The surface this binder covered on D,D-heptose 1,7-bisphosphate phosphatase, a bacterial enzyme, was a patchwork of loops and helices carrying exposed aromatic rings, glycines and side chains of both charges. The binder was a 92-residue minibinder. Computation supplied all the structures and decided whether each edit strengthened, weakened or preserved binding; nothing was measured.

Target sequence: MSGIPAVFIDRDGTLSEEIGYVNHVSRFKLLEKSAAAIKKLNEANVPAVLVTNQAGVARGYFPERLIADVHVRMNELLAAGGAKLDGIYYCPHHPTAGEPPYRMDCDCRKPKTGLIDRAAAEMGLDAARSYMIGDKLSDVALAKRAGCAAGILVLTGYGRGDWEFNREREGVEPDFIAEDLLEAVDWLLKDLASRA

Starting binder: RLRRLAEELIRSGSPEEDRRILRRVLESLKEEARRGSSRELEEAIRAIEQILRGERVDLEDLYDAAAYLAAQFESERVREAIFTKFFEVAAQ

Modelled complex:
Amino acid sequence: MSGIPAVFIDRDGTLSEEIGYVNHVSRFKLLEKSAAAIKKLNEANVPAVLVTNQAGVARGYFPERLIADVHVRMNELLAAGGAKLDGIYYCPHHPTAGEPPYRMDCDCRKPKTGLIDRAAAEMGLDAARSYMIGDKLSDVALAKRAGCAAGILVLTGYGRGDWEFNREREGVEPDFIAEDLLEAVDWLLKDLASRA
Amino acid sequence: RLRRLAEELIRSGSPEEDRRILRRVLESLKEEARRGSSRELEEAIRAIEQILRGERVDLEDLYDAAAYLAAQFESERVREAIFTKFFEVAAQ
């Protein structure tokens, strides 16, 4: 009994606008095409799973409770577009910043695989058949470390600058580079179908 | 004033101009810090000082400093232009 394929999706710069740190619910905004992208996953019956680092908690920029409030708003905005996430996972830690219990060398801060591992165990997912989408090359590195079928870089948020100017120091190659989350989803659904 | 300097940076046409504008950004941030510093501001100052000295900046620090500059803008498209240009300058 193997798990099912899923799509792991970064939040800031991929699903939502990258603004540094979302320290108030009103600062959270979906990118224009995000609800449409998630809706396509819903319609294809492919689990859409958010995986995000939220080190602002460890850094003391906002309380952990704010993440729940932001995610209520996120879900409202997605639902207004007819879309829903099937799972939501985040890491509030930082290895050197802040205070315990948030200052820790955890297993879940991307590009460590703990968020994907947890989602796979809890939701019955197979990382090897799954995709990771993010706006940082470290999200592509996460895909490789987790053994995902593909790691996809989106050029929203940090992605264009990361690809153009940081790729040598990161040393990873995306399997696909998309202008936005919608293009990434269109590509991966074709890729997934071709593997069947 | 930081907003205007960030706009000048994305319109800059040369590495020499990039550095001149970035020095003005640094001075603006230092003035702000004298009136009341924060961890975000101190980290942005440190990252920009490293860039101007030709030092390699850790990527997490680079992202945070770029976000500090981009925070002046509501437009997602403008913020992305700032991120991209800042990474370009940092890579010189």

Each mutant carried one binder edit and was compared with the incumbent, the best design up to that point, beginning with the starting binder.

## Mutant 1: Asp64Glu

Predicted affinity fell sharply after Asp64Glu, and the edit was dropped. On binder helix 4, Asp64 had rested against target Tyr21, hydrogen-bonded to it and formed a salt bridge with target Arg59. The mutant could not be placed reliably on the target. Glutamate keeps the charge but adds a methylene, so the likely problem was a carboxylate pushed too far out to serve both partners.

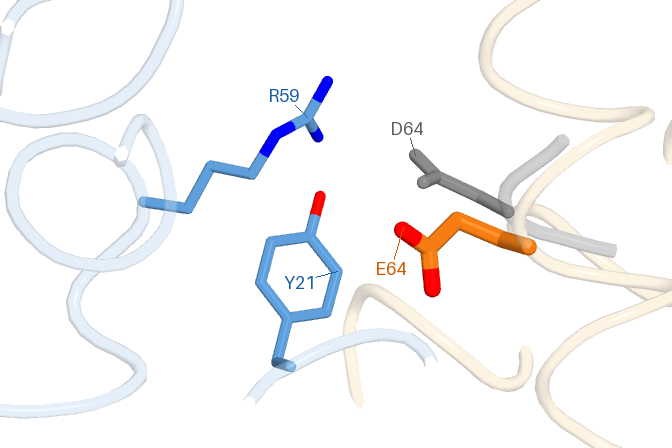
Asp64Glu overlaid on the earlier design's pose, with the old side chain in gray, the new one in orange, and target Tyr21 and Arg59 in blue. Here and below, any dashes link polar atoms that lie close in one sampled model; the discussion ignores those that don't recur across predictions.

## Mutant 2: Arg56Met

Applied to this binder, Arg56Met was predicted to be very detrimental to binding, and it was discarded. Arg56, in a binder loop, had lain against target Arg169 despite their shared positive charge. Methionine removed that repulsion but only grazed Arg169. Binder Phe87 gained contact with target Asp162, while binder Leu59 lost target Asn166 and binder Glu60 lost its bonds to target Arg59 and His94. A hydrophobic side chain here may have unsettled the neighboring helix.

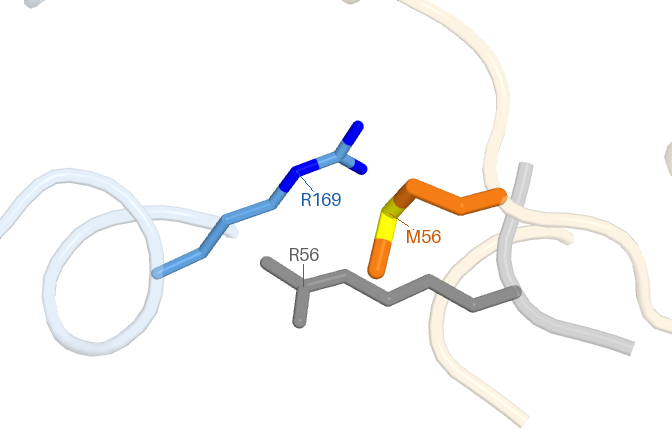
Arg56Met beside target Arg169.

## Mutant 3: Arg79Lys

The Arg79Lys variant was modelled as a much weaker binder than the incumbent. From binder helix 5, Arg79 had made a salt bridge with target Glu17 and a hydrogen bond to the backbone of target Glu18. Lysine kept only the salt bridge, and a new contact between binder Phe87 and target Asp162 did not compensate. Arginine's branched guanidinium group apparently spanned two partners that lysine's single amine could not.

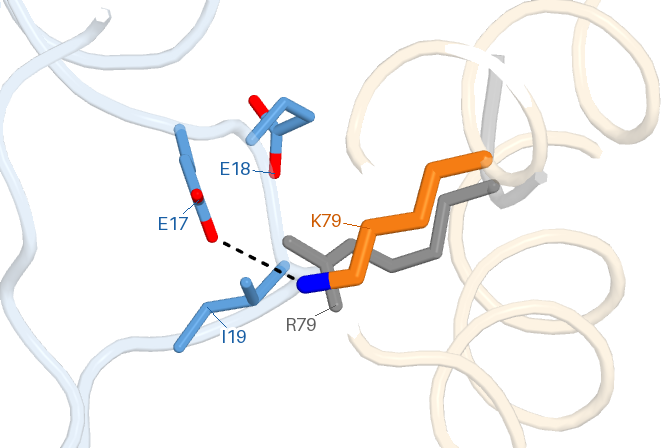
Arg79Lys with target Glu17, Glu18 and Ile19.

## Mutant 4: Phe83Trp

Computed affinity held about level after Phe83Trp, so the incumbent stayed. Phe83, on binder helix 5, had nestled against target Glu18, Gly157 and Tyr158. Tryptophan preserved those contacts and added a hydrogen bond to the Gly157 backbone. The site seemed to have room for a larger ring, though the extra bond brought no clear benefit.

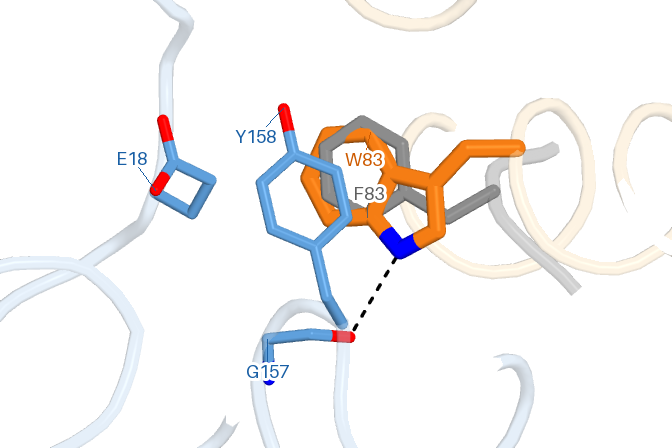
Phe83Trp among target Glu18, Gly157 and Tyr158.

## Mutant 5: Phe87Arg

Phe87Arg was predicted to harm binding severely and was not kept. One turn further along binder helix 5, Phe87 had covered target Tyr158, Gly161 and Phe165. With arginine, no dependable model of the complex emerged. Aromatic rings flanking a glycine offer a largely nonpolar hollow, probably a poor place to bury a charge.

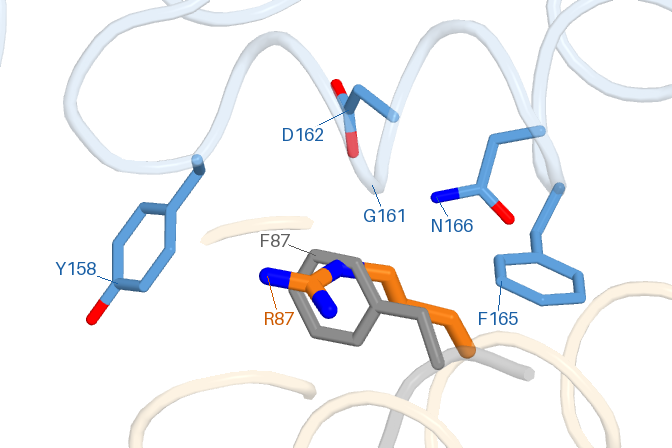
Phe87Arg with nearby target residues, including Tyr158, Gly161 and Phe165.

## Mutant 6: Arg56Tyr

As a variant of the incumbent, Arg56Tyr was a far weaker predicted binder. The loop arginine had leaned on target Arg169, but the mutant's placement was too uncertain to show what tyrosine did. Together with methionine, it suggested that bulky, uncharged replacements suited this position poorly.

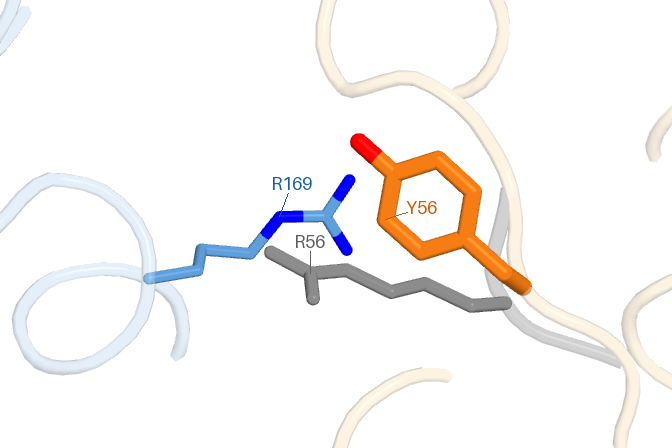
Arg56Tyr superimposed on the earlier design's pose, next to target Arg169.

## Mutant 7: Glu88Ile

Modelled affinity dropped steeply after Glu88Ile, leaving the incumbent in place. Glu88, on binder helix 5, had touched target Phe165. Isoleucine did too, but binder Thr84 lost its contact with target Gly161. The beta-branched side chain may have shifted how the helix sat, although that small change hardly explained so large a loss.

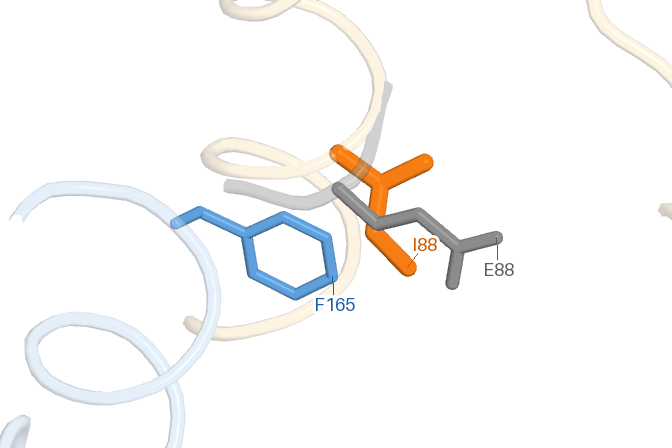
Glu88Ile next to target Phe165.

## Mutant 8: Glu88Asp

In this binder, Glu88Asp was expected to be highly damaging to binding, and it was set aside. Where glutamate had met target Phe165, aspartate left no trustworthy arrangement to inspect. Keeping the charge was evidently insufficient, and aspartate's poor fit in helices may have contributed.

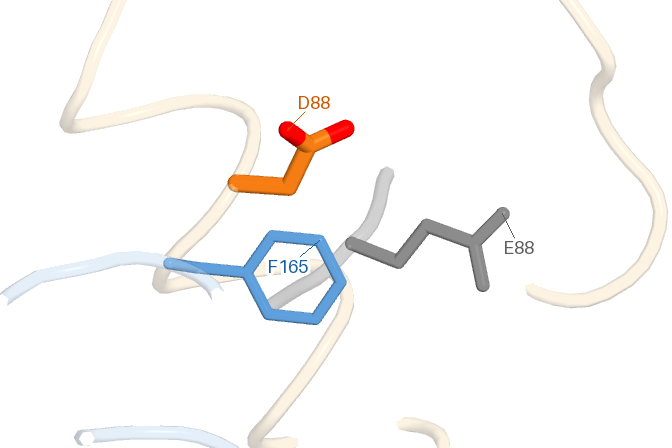
Glu88Asp with target Phe165.

## Mutant 9: Glu76Lys

Glu76Lys gave a much weaker computed binder than the incumbent. On binder helix 5, both side chains lay against target Glu17 and Leu31, but lysine formed no salt bridge with Glu17. Elsewhere, binder Glu40, Ala67 and Phe87 picked up contacts with target Tyr21, Gly20 and Asp162, respectively, while binder Glu60 lost its hydrogen bond to target His94. These scattered changes suggested that the binder had settled slightly differently.

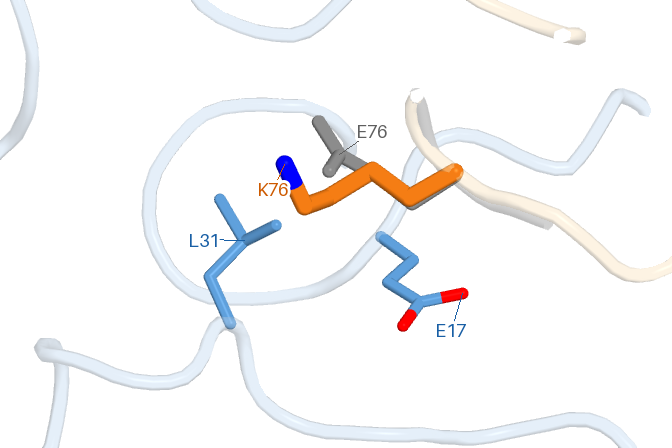
Glu76Lys beside target Glu17 and Leu31.

## Mutant 10: Arg77Lys

Predicted affinity rose after Arg77Lys, and this mutant became the incumbent. Neither side chain at this position on binder helix 5 made a persistent contact with the target. The contacts therefore did not explain the gain, which may have arisen within the binder itself.

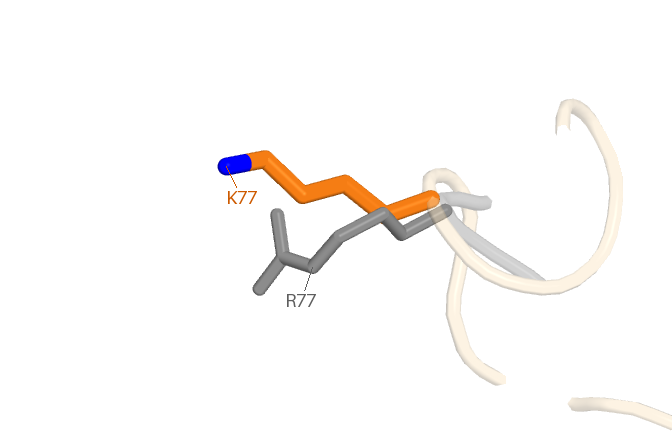
Arg77Lys, with no target residue near enough to draw.

## Mutant 11: Glu40Pro

Added to the Lys77 design, Glu40Pro was predicted to benefit binding, and both edits were carried forward. Glu40, on binder helix 3, had rested on target Tyr61, and proline kept that contact. Proline rings often sit well against aromatic faces, and this one may also have stiffened the local backbone.

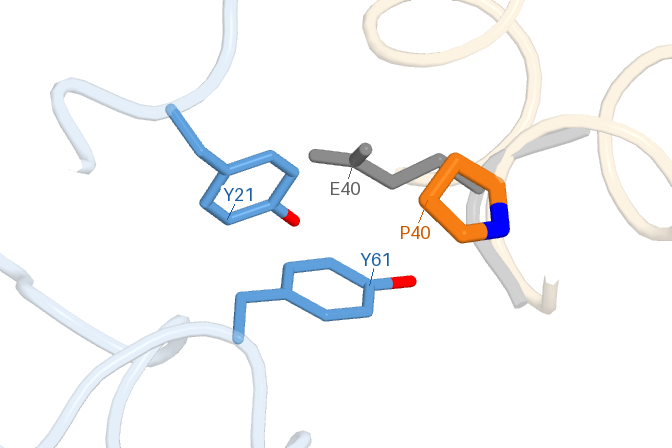
Glu40Pro with target Tyr21 and Tyr61.

## Mutant 12: Glu88Ser

The Glu88Ser variant was modelled as binding about as well as the new incumbent, and it was not adopted. Serine retained glutamate's contact with target Phe165, so neither length nor negative charge appeared essential, at least on this background. The contacts did not reveal why it fared so differently from isoleucine and aspartate.

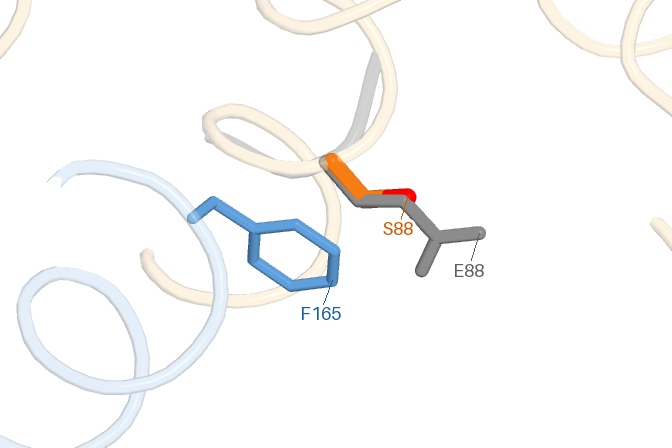
Glu88Ser alongside target Phe165.

## Mutant 13: Phe87Lys

Computed affinity fell far below the incumbent's after Phe87Lys. The binder gave up the ring that had lain across target Tyr158, Gly161 and Phe165, and no convincing bound structure was found. As with arginine, a flexible, positive side chain seemed unable to stand in for an aromatic one.

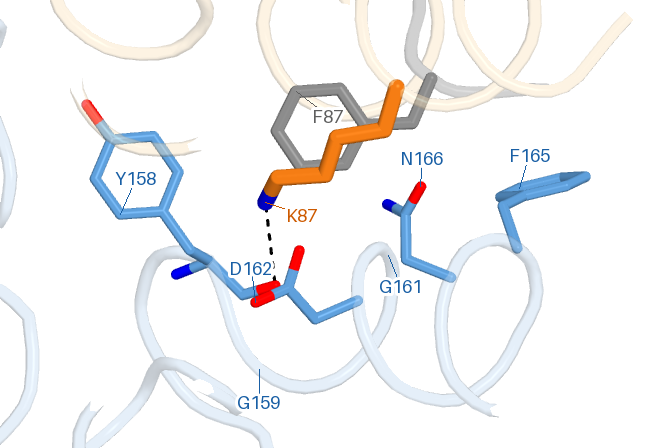
Phe87Lys amid target residues including Tyr158, Gly161 and Phe165.

## Mutant 14: Arg56Glu

Applied to the incumbent, Arg56Glu was predicted to be roughly neutral for binding, so arginine stayed. Glutamate remained against target Arg169 and turned the like-charge pairing into a salt bridge, while binder Leu59 gained contact with target Glu170. Given the methionine and tyrosine results on the earlier background, this loop may have preferred a long, charged side chain of either sign.

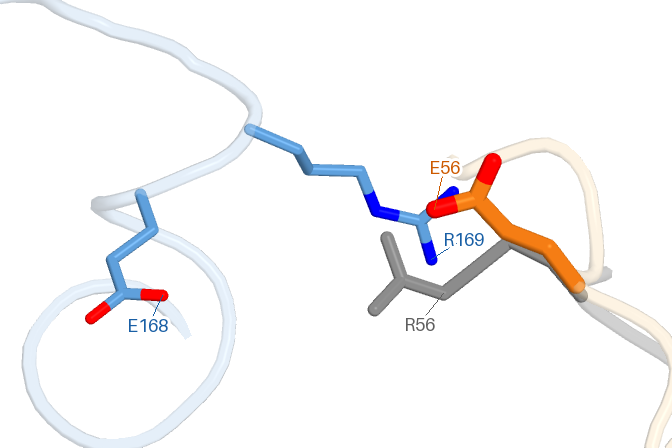
Arg56Glu near target Glu168 and Arg169.

## Mutant 15: Glu80Gln

Glu80Gln made an about equally effective binder in the predictions and was not retained. On binder helix 5, Glu80 had contacted target Thr156 and Gly157 and hydrogen-bonded to the Gly157 backbone. Glutamine traded these for a hydrogen bond to the backbone of target Leu155, which plausibly offset the loss.

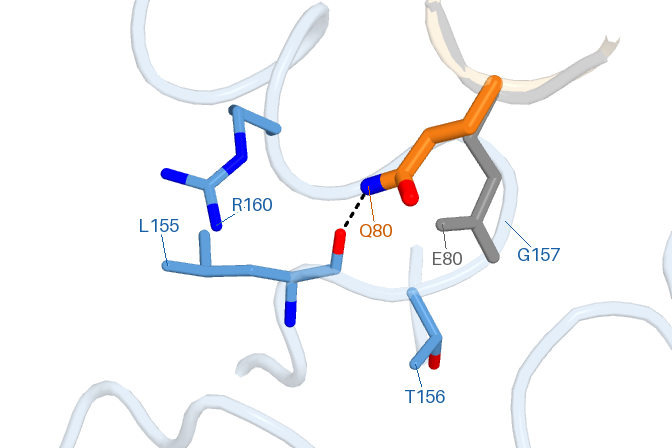
Glu80Gln with target Leu155, Thr156, Gly157 and Arg160.

## The final design and what the target favored

The best design combined Arg77Lys and Glu40Pro and was predicted to bind far better than the starting binder.

Final binder: RLRRLAEELIRSGSPEEDRRILRRVLESLKEEARRGSSRPLEEAIRAIEQILRGERVDLEDLYDAAAYLAAQFESEKVREAIFTKFFEVAAQ

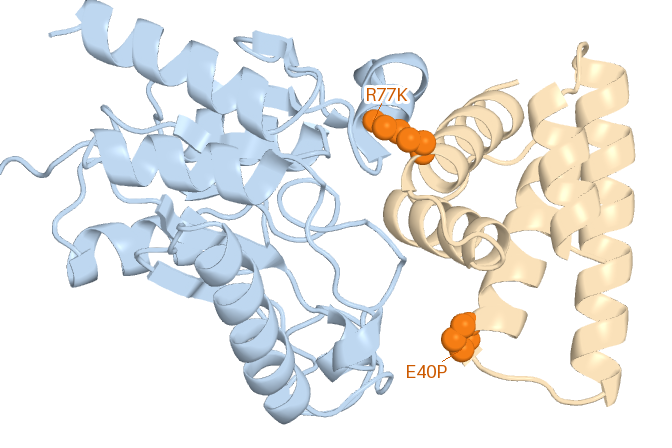
The whole final complex, with the target in pale blue, the binder in pale orange and the side chains changed from the start as orange spheres.

The predictions favored aromatic side chains over the target's Gly157 to Phe165 stretch: phenylalanine or tryptophan at binder position 83, and phenylalanine at 87. They also favored precisely shaped polar anchors, with binder Asp64 engaging target Tyr21 and Arg59, and binder Arg79 engaging target Glu17 and Glu18. Binder Glu43 and Glu60 also paired with target Arg59, and binder Tyr63 contacted target Lys136, Tyr158 and Asp162, although these positions were never edited.

Around those anchors, the models preferred proline at binder position 40 and lysine at 77, and tolerated glutamate at 56, glutamine at 80 and serine at 88. They argued against positive charge at 76 or 87, methionine or tyrosine at 56, and isoleucine or aspartate at 88. At 64 and 79, they disfavored even the conservative swaps to glutamate and lysine, suggesting that a binder for this surface needs to match reach and shape as well as charge.